The target, a Nudix hydrolase domain-containing protein from Actinomycetes: MHETSAGGLVVDGIDGPREDQVAALIGRVDRRGRMLWSLPKGHIEVGETAEQTAIREVAEETGVQGDVLAALGSIDYWFVTEGRRVHKTVHHYLLRFSGGELCDDDVEVSEVAWVPVRELPSRLAYADERRLAVVADELIDRLQADGPAALPPLPVSAPWRRPQTHSRARHSRPDGRAPDRKNGRGLDP

The starting design, a 65-residue minibinder with three helices: MSEKDRILQEYIDALEFILYGGGMRQERQAEISVETLKYVEENAEYLDEELIESAKWLLELIKDR

Here is the predicted structure of the unmutated complex.
Amino acid sequence: MHETSAGGLVVDGIDGPREDQVAALIGRVDRRGRMLWSLPKGHIEVGETAEQTAIREVAEETGVQGDVLAALGSIDYWFVTEGRRVHKTVHHYLLRFSGGELCDDDVEVSEVAWVPVRELPSRLAYADERRLAVVADELIDRLQADGPAALPPLPVSAPWRRPQTHSRARHSRPDGRAPDRKNGRGLDP
Amino acid sequence: MSEKDRILQEYIDALEFILYGGGMRQERQAEISVETLKYVEENAEYLDEELIESAKWLLELIKDR
């Protein structure tokens, strides 16, 4: 089974001085009362591209709107739930803030906040997201030095379609088998 | 703390490393998550309940990151 999500790092002041640049993060409280800061994200819905999902999920979880500037990268991992192997991919994007105000009405979110962009590597809880913050920092430098044309082109992204059971003439995949990785069988012992 | 609890604590430490430490290969992360679930399922009646809940919470964070 494969789950696909998208999320974003929305930056206010991205065209201005670095010391004024802030990004919207969401916070969850852990079992010991510590705030875990992370990027907004959610599942891609039928008919959406990954970019459209990132915009929607940022708005839903933080209250603010943004426009996609560039891809930050994807996070891929496997997990097992209820006896099934699941491959999850999360596509992250750099967004330019375009409006709205922070709102923490989402039930699963304890807080939303603007965080200085230079503090992201120390504030983000998850190692994979800290790596994406380093990418974002580099892209912002390129944007400021050389304008939007210096940013890498967005990867091709098609609207999500519901998987079909007999989708291609020559391609049938057995259910219950994870995609083969160079590392062998991941999740099932 | 029992020996079974110590083993679960080692899994908990590994799950925290997956989330907060970084640098672990994806295949190894998945192995640790699967092994933790299996260990808890097989030994639940002998394990400290708070450790079980900690492990389950971390597994949920890993799933939802």

The site spanned target strands around D30, L36, K41 and D76 to V80, a loop carrying R31, and the stretch from A125 to R130. The binder's first helix set L19 and Y20 against target Y126, its second reached D76, Y77 and V80, and its third ran from R31 to F79 and K41.

All structures and binding effects here came from computation, not experiment. Each mutant was compared with the reference, the best design up to that point.

## L19->F and E27->L

Predicted affinity fell sharply with L19->F in helix 1 and E27->L in helix 2. Binder L19 had rested on target Y126 and shared a backbone hydrogen bond with A127, while binder E27 had no stable partner. The mutant could not be placed reliably, and neither mutation could be blamed on this result alone.

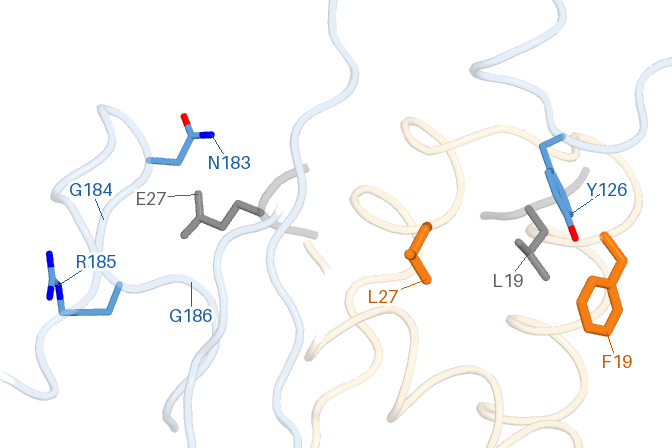
L19->F and E27->L overlaid on the reference pose near target Y126, with old side chains in gray, new ones in orange and target residues in blue. Dashes in these pictures mark polar contacts in a single prediction; the text follows the consensus of the predictions, so the two can differ.

## E31->D

With E31->D in helix 2, the binder was predicted to bind far more weakly. Aspartate keeps the charge on a shorter side chain, and E31 had made no lasting contact, so the interface did not explain the loss. No dependable pose emerged; aspartate's poorer fit in helices may have contributed.

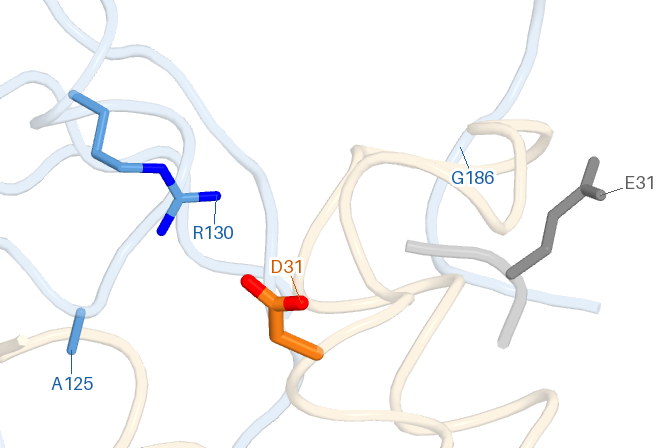
E31->D overlaid on the reference pose, with target A125 and R130.

## L19->F

On its own, L19->F left predicted affinity about the same, and it was not kept. The ring lay against target L36 as well as Y126. The binder shifted, and its Y20 took over the backbone bond to target A127 while losing A125 and R130. Gains and losses seem to have cancelled, which suggests that the first mutant suffered from E27->L or from the combination.

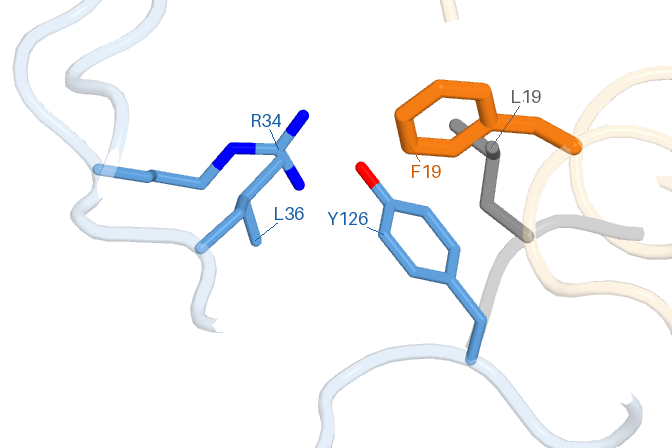
L19->F with target R34, L36 and Y126.

## Y39->F and W57->F

Pairing Y39->F in helix 2 with W57->F in helix 3 decreased predicted affinity greatly. Binder W57 had covered target D30, R31 and L36, whereas Y39 had no consistent contact. A smaller ring may have covered that surface poorly, but the mutations came together and the mutant's position was uncertain.

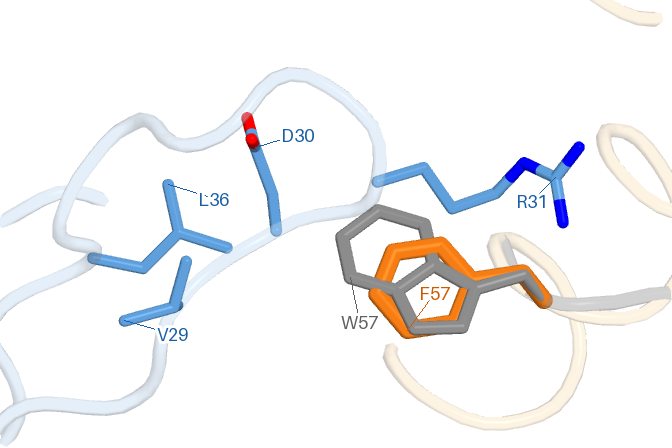
W57->F overlaid on the reference pose, with target D30, R31 and L36.

## L19->F and R25->Y

Predicted affinity fell when L19->F was joined by R25->Y, in a binder loop. R25 had not engaged the target steadily, and no trustworthy pose showed what replaced L19's contacts. Since L19->F alone was neutral, the tyrosine or the pairing was the likelier cause.

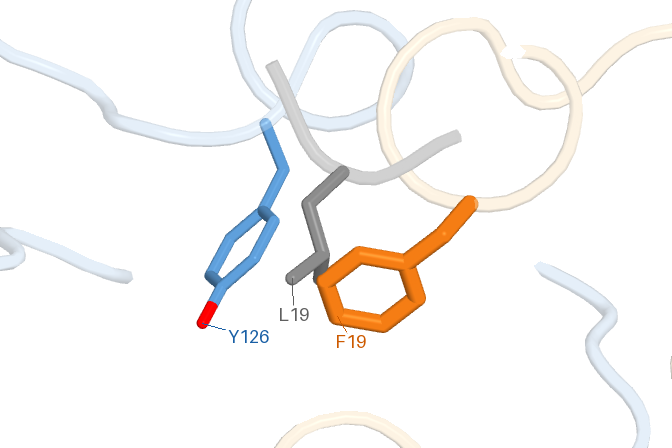
L19->F beside target Y126.

## A30->F and S54->D

Predicted affinity rose sharply with A30->F in helix 2 and S54->D in helix 3. Binder A30 had only grazed target W78, but phenylalanine packed against W78, F79, V80 and R85. Binder S54 had hardly reached target R31, but aspartate formed salt bridges with R31 and R32.

A ring on a largely nonpolar patch and an acid beside arginines both make chemical sense, though their shares could not be separated. Binder W57 lost its contact with target L36. This mutant became the reference.

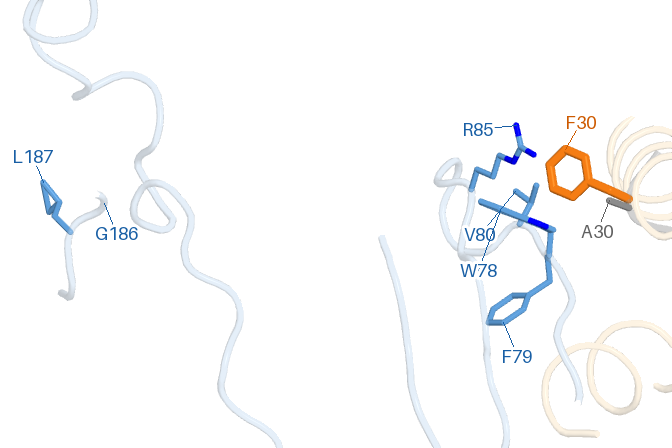
A30->F with target W78, F79, V80 and R85.

## L19->M and Q26->K

The mutant carrying L19->M and Q26->K was predicted to bind much more weakly than the new reference. Methionine stayed on target Y126 but lacked the backbone bond to A127. In helix 2, binder Q26 had hydrogen-bonded to the backbone of target D76 and leaned on Y77; lysine held on to neither. Either loss could have mattered.

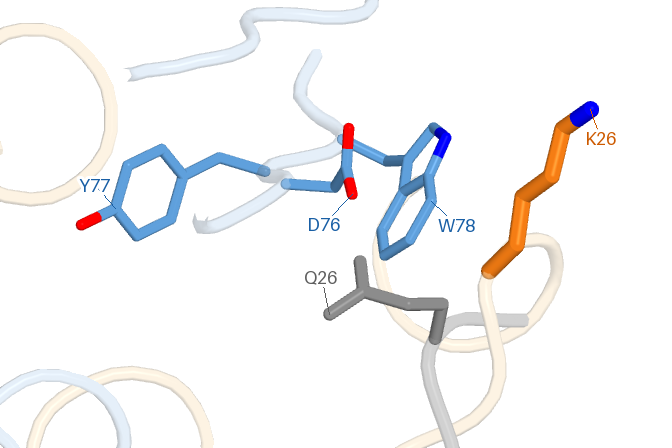
Q26->K with target D76, Y77 and W78.

## Y20->R and K63->F

A large decrease in predicted affinity followed Y20->R and K63->F. Binder Y20 had packed against target L36, A125 and Y126. Arginine gave that up and sat near target R34, where like charges probably repelled. In helix 3, binder F63 kept target Y77 and F79 and added V86 and K88, but the pose moved and the gains evidently did not compensate.

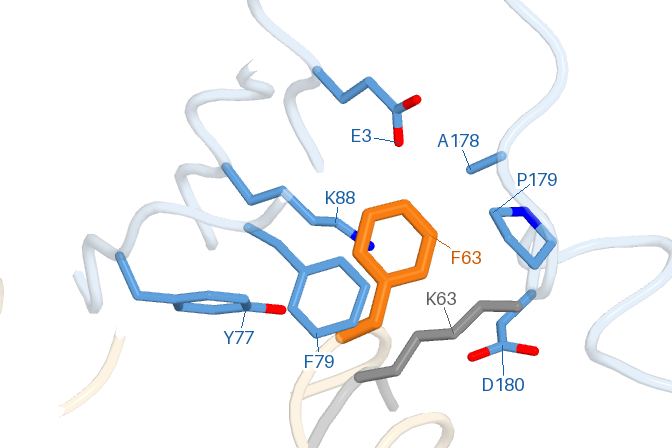
K63->F with target Y77, F79 and K88.

## G21->V

G21->V, in helix 1, made predicted affinity fall steeply. Glycine had just brushed target A127 and R130, and the mutant had no reliable placement. The contacts said little about why, although a branched side chain may not suit the backbone shape that glycine allowed.

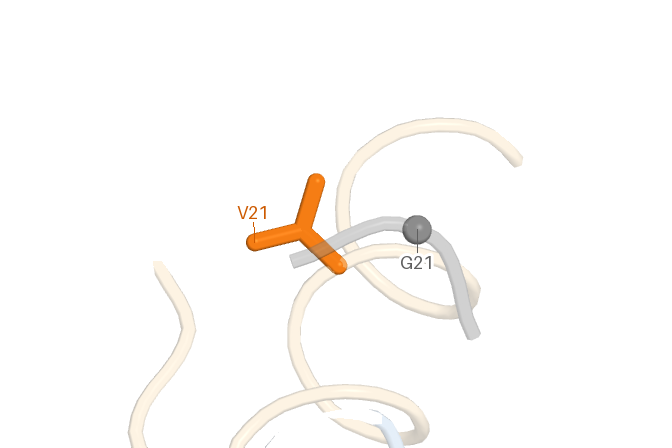
G21->V overlaid on the reference pose, with no target residue near enough to draw.

## Y20->F and E53->Q

Predicted affinity held roughly steady with Y20->F and E53->Q, and the reference stayed. Phenylalanine preserved the packing on target L36, A125 and Y126 and the backbone bond to R130, suggesting that the ring mattered more than the hydroxyl. Binder position 53, in helix 3, only skimmed target R31 before and after.

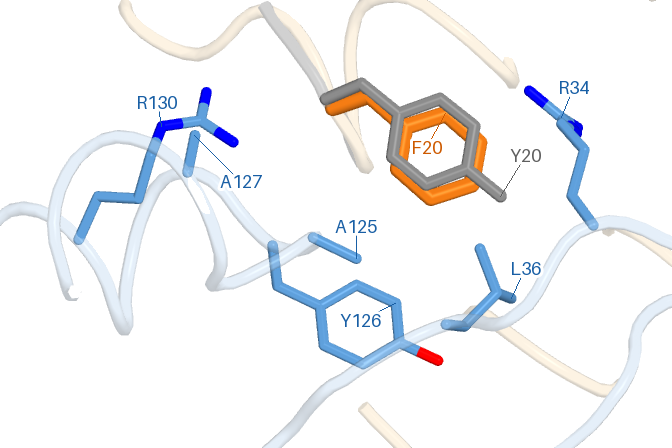
Y20->F with target L36, A125, Y126 and R130.

## D54->Y and W57->H

Together, D54->Y and W57->H decreased predicted affinity greatly. Tyrosine rested against target R32 but could not replace aspartate's salt bridges. Histidine kept the contacts with target D30 and R31 and added a hydrogen bond to the R31 backbone. The pose shifted and binder E50 also lost its bridge to R31, so lost charge pairing is a plausible explanation.

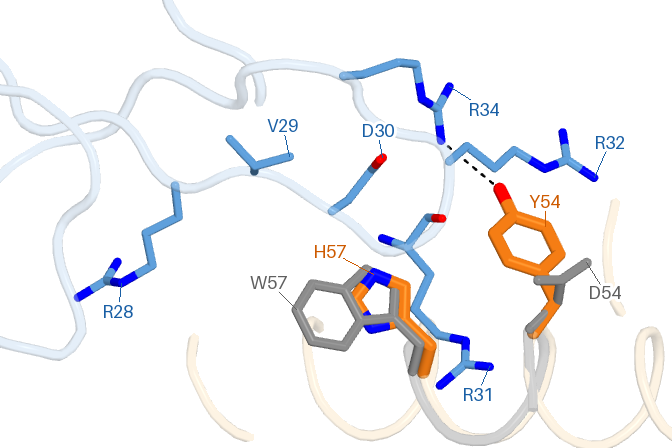
D54->Y and W57->H with target D30, R31 and R32.

## L37->V

L37->V in helix 2 made little difference to predicted affinity and was not carried forward. Leucine had packed against target V80, which the shorter valine scarcely reached. Close packing here appeared dispensable.

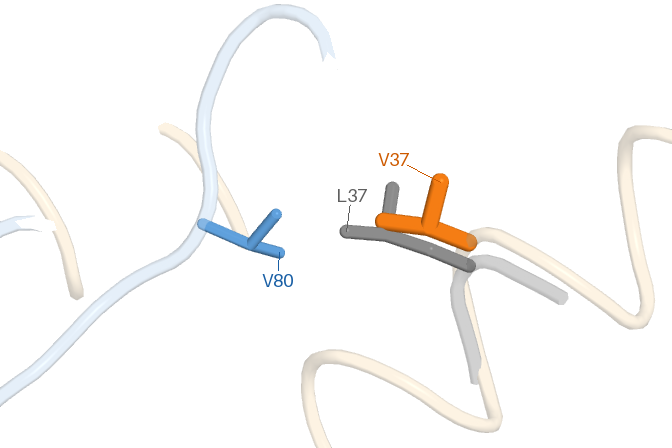
L37->V beside target V80.

## L37->K

With L37->K, the binder was predicted to bind far more weakly. Leucine had sat on target V80, and the lysine mutant found no convincing pose. Given that valine was tolerated, the trouble was probably a charge in a nonpolar spot, more than the loss of that contact.

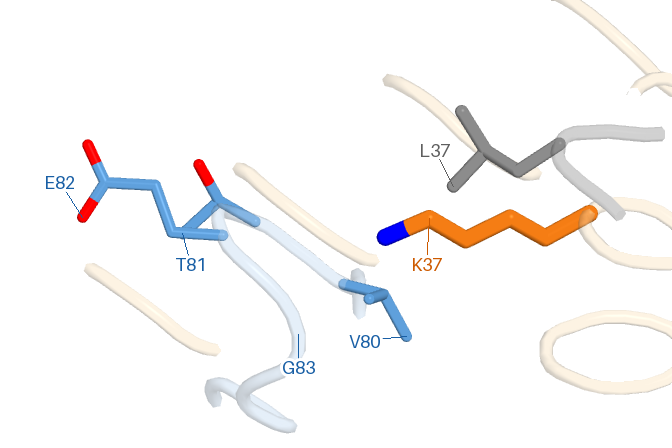
L37->K overlaid on the reference pose, with target V80, T81 and E82.

## G21->W and F30->Y

Predicted affinity fell a long way with G21->W and F30->Y. For all its bulk, tryptophan only brushed target A127 and R130, as glycine had. Tyrosine kept target W78, V80 and R85 but lost F79 as the binder moved. The earlier G21->V result makes the loss of glycine a suspect, though the added hydroxyl may also have cost something.

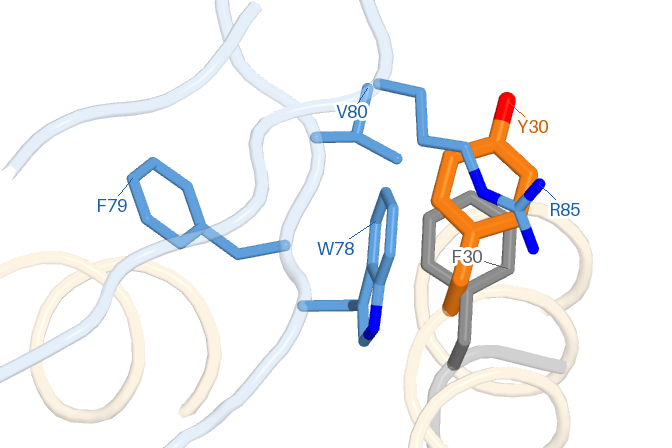
F30->Y with target W78, F79, V80 and R85.

## E50->K and I62->M

E50->K and I62->M, both in helix 3, decreased predicted affinity. Reversing the charge at binder position 50 removed its salt bridge to target R31, while position 62 remained at the fringe of target Y77. The broken bridge seems the likelier cause, even though binder D64 gained bridges to target K41 and K88.

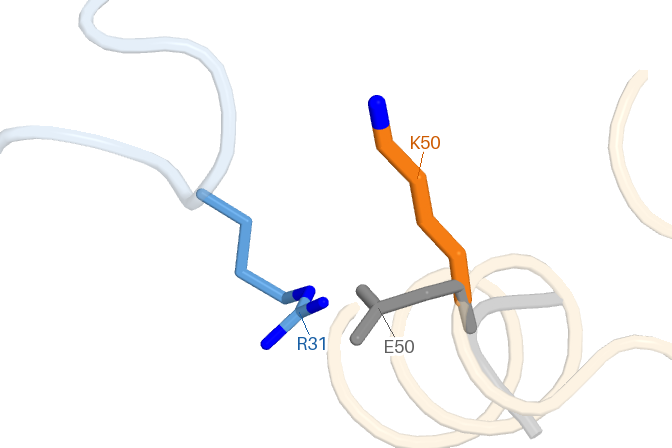
E50->K beside target R31.

## S33->I

With S33->I in helix 2, the binder was predicted to bind more tightly. Serine had no steady partner, whereas isoleucine packed against target F79. Binder L59 and I62 also settled onto that ring, and the K63 backbone gained a hydrogen bond to target K88. The nonpolar side chain may have completed a hydrophobic cluster around F79. This mutation was kept.

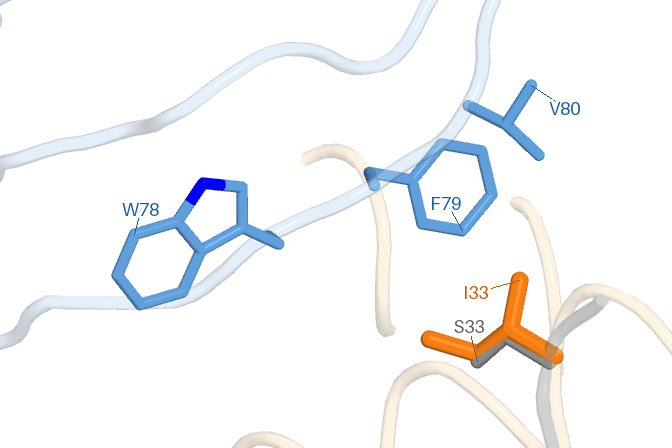
S33->I with target W78, F79 and V80.

## What this target wants

The best design overall carried A30->F, S33->I and S54->D. Its interface was modelled with confidence, and it was predicted to bind far more tightly than the start.

Its sequence: MSEKDRILQEYIDALEFILYGGGMRQERQFEIIVETLKYVEENAEYLDEELIEDAKWLLELIKDR

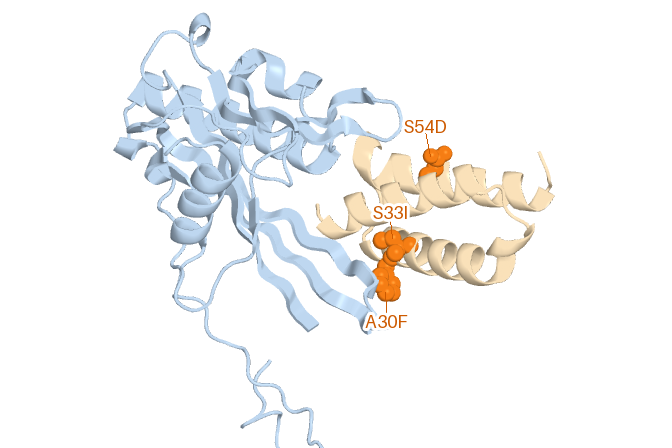
The whole final complex, with the target in pale blue, the binder in pale orange and side chains that differ from the start as orange spheres.

The predictions favored nonpolar cover for the target's W78 to V80 strand: phenylalanine at binder position 30 and isoleucine at 33, supported by L59 and I62. At target R31, they favored acidic side chains at binder positions 50 and 54, with W57 alongside. Near target Y126, they favored leucine or phenylalanine at binder position 19 and an aromatic ring at 20. Binder Q26 and the backbone of residues 63 to 65 supplied hydrogen bonds to the target's strands.

They argued against positive charges at binder positions 20, 26, 37 and 50, though only 37 was tested alone, and against replacing G21 with something bulky. Binder R25, E27 and E31 also seemed best left in place: predicted affinity fell in mutants that changed them, even though they had no steady contact with the target.